# A helical minibinder against an HPt domain

The target is an HPt domain-containing protein from Gammaproteobacteria, and the sequence used may be just one domain of it.

Target sequence: MANSAVTPTLDIQMLAHLEKTVGHEIIQFVIQQFLEYAPQQLQALQNSLKNSDLETLSQQAHQFKGESLQIGANQLGSLCDQLENFAEAGQLEAASAHLVKLEPEILRLKAALSQVNNDD

Starting binder, 91 residues: MEIKELEEELEEYLKKMEEIQKKVPPSDRGMIQTVKFVFYLIKNELRLAEQSGDTEEELEKVRKKLEFVLDFVKRFLKDYEEEEKEKEKKR

Backbone model:
């Protein structure tokens, strides 16, 4: 089955290159820090949405997108990009419907990152 | 060590890393950028914890993370200085 239309949860090659560049110790710390940070960021997005604060929601989505891409979490980054776009367009209901996709993707990312650590 | 003291010390070491950034190989420049990213994530975690009401557990996690990163940066700069001494001897 072709996966050209599906963004991968994790860019494994990017992480392997980064680990080679910075060393195993610090890359493991980066991964752990991001996984602890992601639920907090999701809660912040949820709070902004609850308050109908689309300007803050857009800023937070933009920030989380960049952070996700730094570790190769390309699908999470893509979801954040779409959320940012809905928020900038003033589409509160679409943003709300889209936000529910983030938690499942964070869980998939956590599983993918755990497999990378074990395969080393 | 208090979180504020750890942050200030880490910022001091990051300034030292930035001062040598042009003198180090590309791989070490990637290391500097990665450390800056980790520190940024930890600061954001602290800010979010402060907004939701700091707990001793959350603050202790942040303190340990800052201590880890600070120790890593100190070891990195120590290794850099030893490599610079070795290059000067080989000239």

The site lies on the target's helices, along the stretch from Leu18 to Gln40 and the nearby Gln63, Glu67, Gln70 and Ile71. The binder faces it with helices 2 and 3. Each round swaps residues in the parent sequence, the best binder up to that point. All structures and effects on binding here are computed estimates, not measurements.

## Helix 3

Round 1 is F68A. The complex with this binder is likely far looser than with the parent sequence. Binder Phe68 lies against target Glu25 and Phe29, and with alanine there, no reliable pose emerges. A methyl group presumably cannot cover the surface that the ring does.

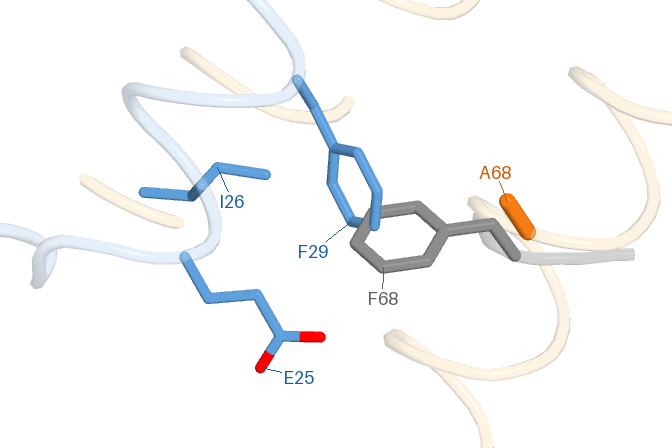
F68A with target Glu25, Ile26 and Phe29, showing the old side chain in gray, the new one in orange and target residues in blue. Only one of the repeated predictions is pictured each time, with dashes for its possible hydrogen bonds; the text follows the consensus of the predictions, so the two can differ.

Round 2 is Y80H. The variant's predicted engagement with the target intensifies greatly. Neither tyrosine nor histidine at this position keeps steady contact with the target. Binder Val38 gains packing against target Gln33, but the contacts do not explain so large a gain. Y80H enters the parent sequence.

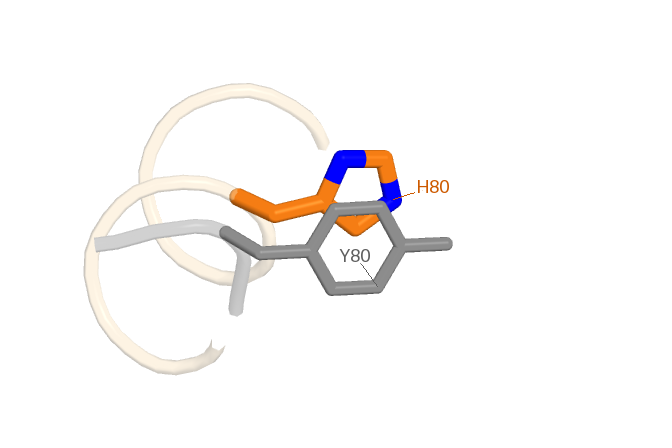
Y80H, with no target residue close enough to be drawn.

In round 3, F72Y leaves predicted binding about the same. Either ring rests on target Ile26, and the tyrosine hydroxyl adds a hydrogen bond to the backbone of target Val22. Losses elsewhere may offset it, including binder Asn44's hydrogen bond to target Tyr37 and binder Thr34's packing on target Ile26. The parent keeps Phe72.

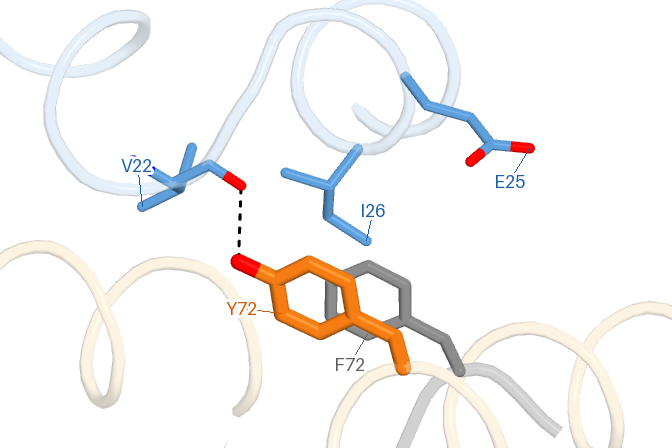
F72Y with target Val22, Glu25 and Ile26.

Round 4, R75N, likely gives a looser complex than the parent sequence. Binder Arg75 forms a salt bridge with target Glu25, whereas asparagine makes no lasting contact. It is shorter and uncharged, so it probably lacks both the reach and the attraction. Arg75 stays.

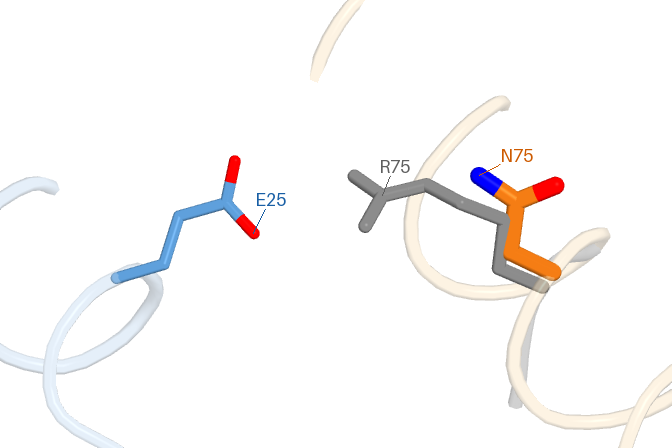
R75N with target Glu25.

## The middle of helix 2

Round 5 is F37L, and engagement likely fades sharply. Binder Phe37 nestles among target Val30, Glu67, Gln70 and Ile71, while the leucine variant cannot be placed with confidence. Leucine is also hydrophobic, so the size and flat shape of the ring seem to matter. The swap is dropped.

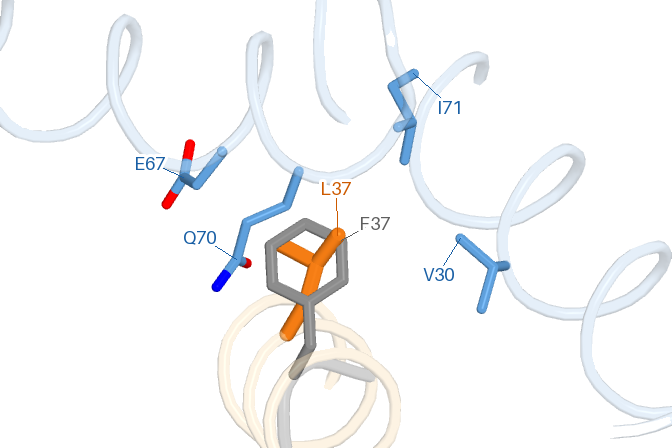
F37L with target Val30, Glu67, Gln70 and Ile71.

In round 6, N44R greatly reduces predicted binding. Binder Asn44 both touches target Tyr37 and hydrogen-bonds to it, but arginine leaves the pose uncertain. A long, charged side chain may be hard to fit where the compact amide sits. Asn44 remains.

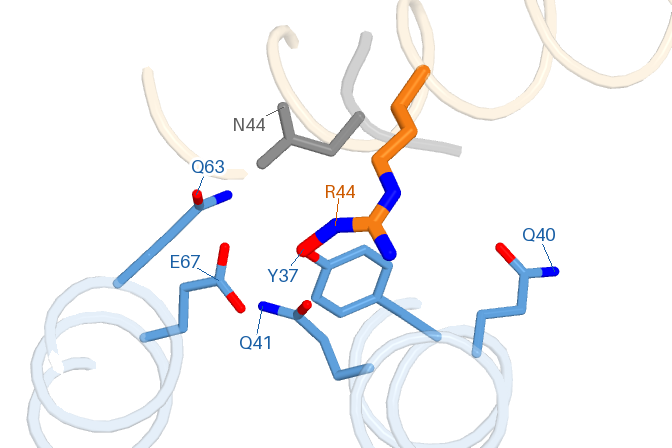
N44R with target Tyr37, Gln40, Gln41, Gln63 and Glu67.

Round 7 is L41F, whose complex is likely much looser than the parent's. Binder Leu41 is surrounded by target Gln33, Phe34, Tyr37 and Glu67. With phenylalanine, no dependable arrangement appears, which suggests that the space is too tight for a rigid ring. The parent keeps leucine.

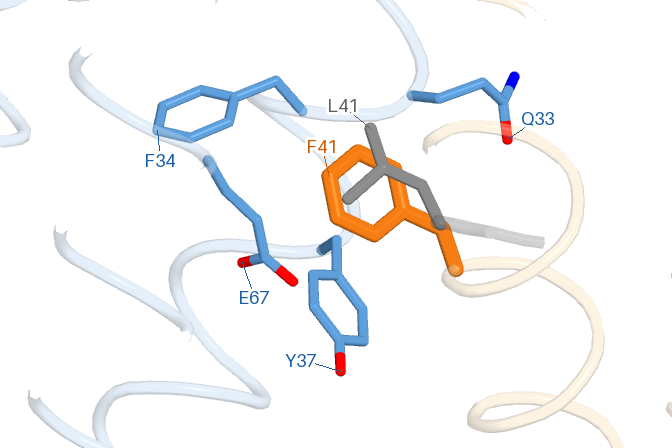
L41F with target Gln33, Phe34, Tyr37 and Glu67.

Round 8 is E45F, and engagement likely intensifies. Binder Glu45 hydrogen-bonds to target Gln33 but puts a negative charge near target Glu36. Phenylalanine instead lies against target Gln33, Glu36 and Tyr37. Relief from repulsion and broader packing plausibly outweigh the lost hydrogen bond and the loss of binder Ile42's contact with target Gln33. E45F joins Y80H in the parent sequence.

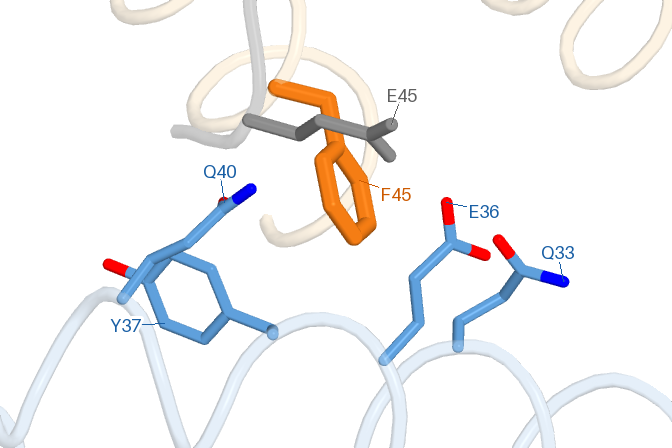
E45F with target Gln33, Glu36, Tyr37 and Gln40.

In round 9, N44V strongly reduces predicted binding. The binder adopts a different pose, with Val44 against target Phe29 and Gln33 instead of Tyr37. Valine's side chain cannot hydrogen-bond, so asparagine's polar link to target Tyr37 may help hold the helix in register. The swap is discarded.

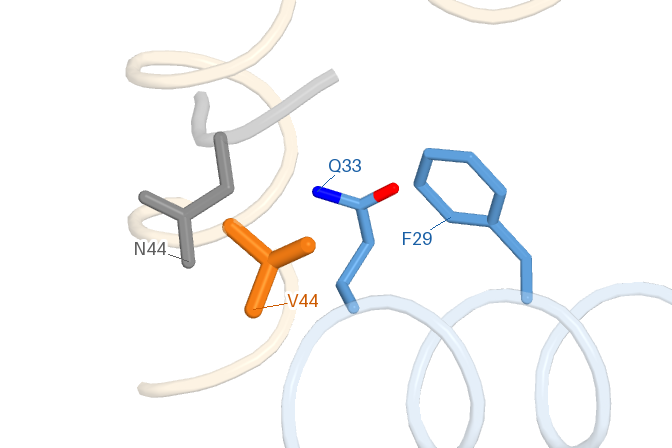
N44V with target Phe29 and Gln33, the old binder laid onto the new pose.

Round 10 tries L41F on the parent that now carries Phe45, and the complex is again likely far looser. The ring retains leucine's contacts with target Gln33 and Phe34 but trades Tyr37 for Glu67, and the pose shifts. New contacts form elsewhere, yet binder Phe37 leaves target Val30 and binder Tyr40 loses its hydrogen bond to target Gln63. The extra bulk seems to unseat its neighbors, and Leu41 stays.

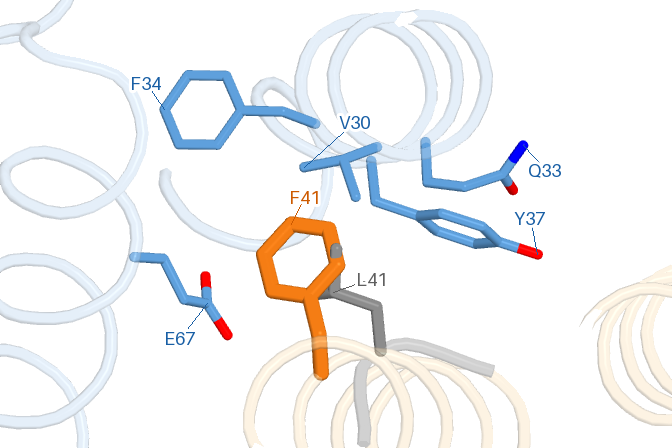
L41F with target Val30, Gln33, Phe34, Tyr37 and Glu67.

## Opposite the target's Glu25 and Phe29

Round 11 is F68H, and engagement likely fades a great deal. Histidine still touches target Glu25 and adds a hydrogen bond to it, but gives up phenylalanine's contact with target Phe29. Binder Thr34 also comes away from target Ile26. Together with the alanine result, this suggests a need for a large nonpolar ring that a hydrogen bond cannot replace. Phe68 is retained.

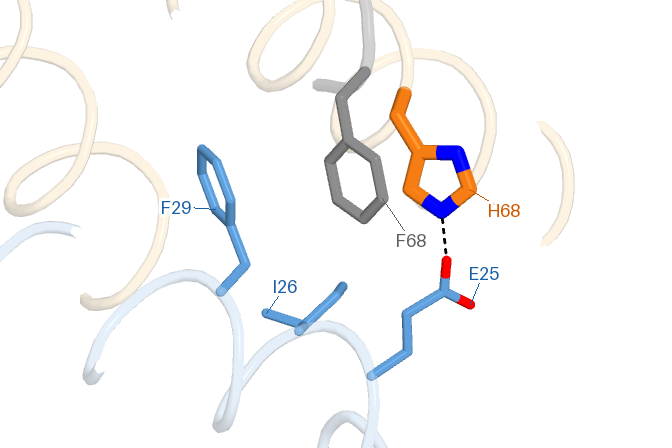
F68H with target Glu25, Ile26 and Phe29.

## Along helix 2

In round 12, Q33I/T34V boosts predicted binding. Binder position 33 has no stable target contact as either glutamine or isoleucine. Binder Thr34 touches only target Ile26, whereas valine also reaches target Leu18 and Val22. Binder Phe45 gains contact with target Gln40, and binder Phe72 with target Glu25. A methyl in place of threonine's hydroxyl should suit the nonpolar patch, but neither swap is tested alone, so the credit cannot be divided. Both enter the parent sequence.

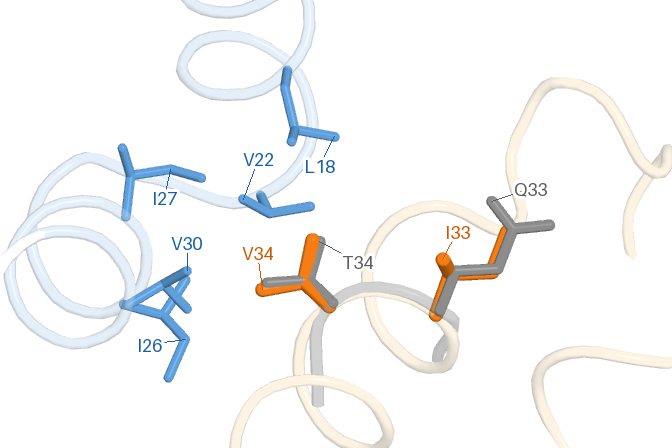
Q33I/T34V with target Leu18, Val22, Ile26, Ile27 and Val30.

Round 13 is N44H, and the complex is likely about as tight as the parent's. Histidine stays against target Tyr37 but hydrogen-bonds to target Gln40 instead. Elsewhere, binder Ile42 gains target Phe29, while some packing by binder Val34, Lys65 and Phe72 is lost. Given the arginine and valine results, this position appears to suit a modestly sized, neutral side chain that can hydrogen-bond. The parent keeps Asn44.

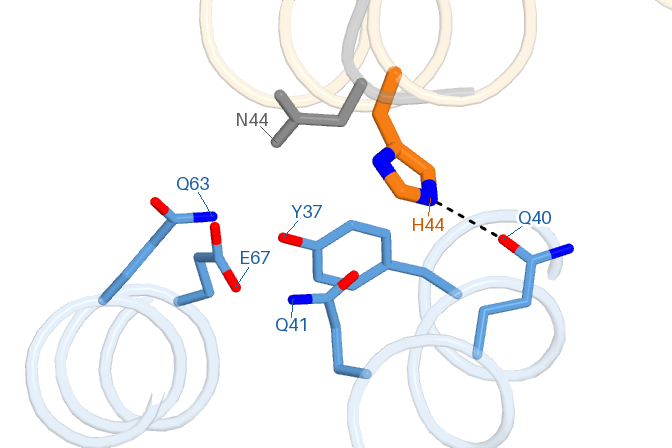
N44H with target Tyr37, Gln40, Gln41, Gln63 and Glu67.

Round 14 is F37R, and engagement likely fades steeply. Arginine keeps only target Gln70 among the ring's partners and forms no salt bridge with target Glu67. Binder Val34 loses target Val22 and Ile26, and binder Tyr40 its hydrogen bond to target Gln63. Like leucine, arginine apparently cannot stand in for the ring between target Val30 and Ile71. Phe37 stays.

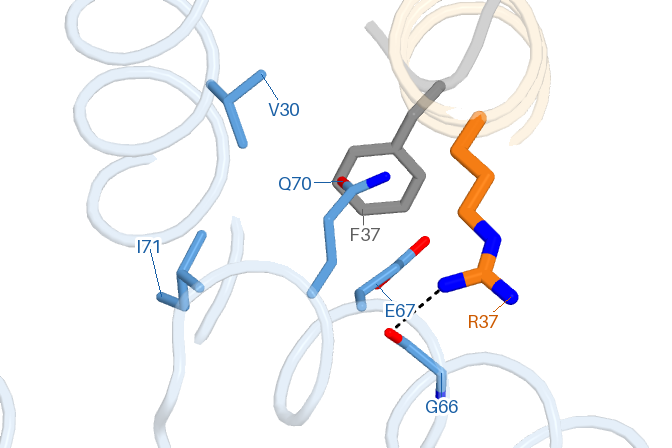
F37R with target Val30, Gly66, Glu67, Gln70 and Ile71.

In round 15, G30D does not appreciably alter predicted binding. Binder Gly30 only grazes target Thr21 and Val22. Aspartate hydrogen-bonds to target His17 and Thr21 and leans on Leu18 and Thr21. Meanwhile, binder Val34 exchanges target Leu18 for Ile27, and binder Phe72 loses target Glu25. The new bonds may do little more than replace bonds to water at this edge of the site. Gly30 remains.

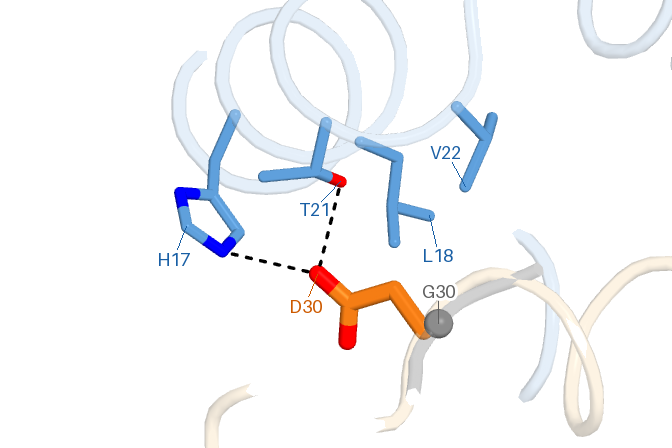
G30D with target His17, Leu18, Thr21 and Val22.

Round 16 is M31R, whose complex is likely far looser than the parent's. Binder Met31 rests on target Val22, while arginine touches target Thr21 instead. Some packing is gained elsewhere, but binder Val34 loses target Ile26, binder Val38 loses target Gln33, and binder Tyr40's hydrogen bond to target Glu67 breaks. The charge probably suits the nonpolar valine poorly, and the swap is not kept.

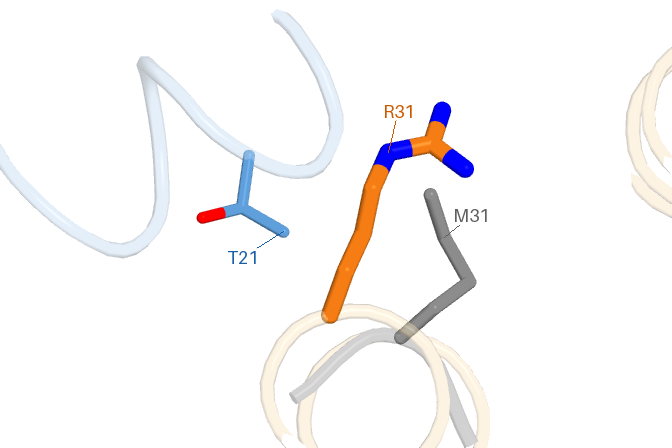
M31R with target Thr21, the old binder laid onto the new pose.

## The whole interface

The best design carries Q33I/T34V/E45F/Y80H. It is predicted to bind far better than the starting binder, and its interface is modelled with confidence.

Final sequence: MEIKELEEELEEYLKKMEEIQKKVPPSDRGMIIVVKFVFYLIKNFLRLAEQSGDTEEELEKVRKKLEFVLDFVKRFLKDHEEEEKEKEKKR

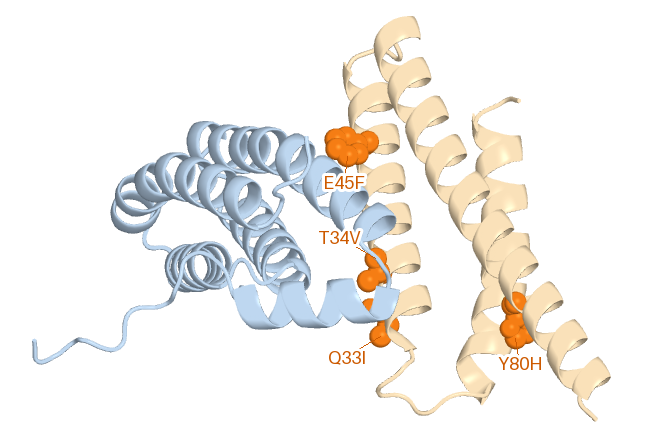
The final complex, with the target in pale blue, the binder in pale orange and the side chains that differ from the start as orange spheres.

The predictions favor a nonpolar core with closely matched shapes. On the binder, that means phenylalanine at 37 against target Val30 and Ile71, leucine at 41 against target Phe34 and Tyr37, and phenylalanine at 68 against target Phe29. The target's Leu18, Val22 and Ile26 patch suits binder Met31 and Val34, the latter tested only alongside Ile33. Binder position 45 does better with phenylalanine than with an acid near target Glu36, and position 72 accepts phenylalanine or tyrosine. Binder His80 is also favored, for reasons the contacts leave open.

Around this core, the predictions favor binder Arg75 opposite target Glu25, and asparagine or histidine at binder position 44 beside target Tyr37. Binder Tyr40 hydrogen-bonds to target Gln63 and Glu67, and binder Lys65 pairs with target Glu36, though neither is varied here. The predictions argue against smaller or polar replacements for the rings at binder positions 37 and 68, more bulk at 41, valine at 44, and arginine at 31, 37 or 44. Added hydrogen bonds at binder positions 30, 68 and 72 bring no predicted gain, and each comes with packing lost somewhere on the interface.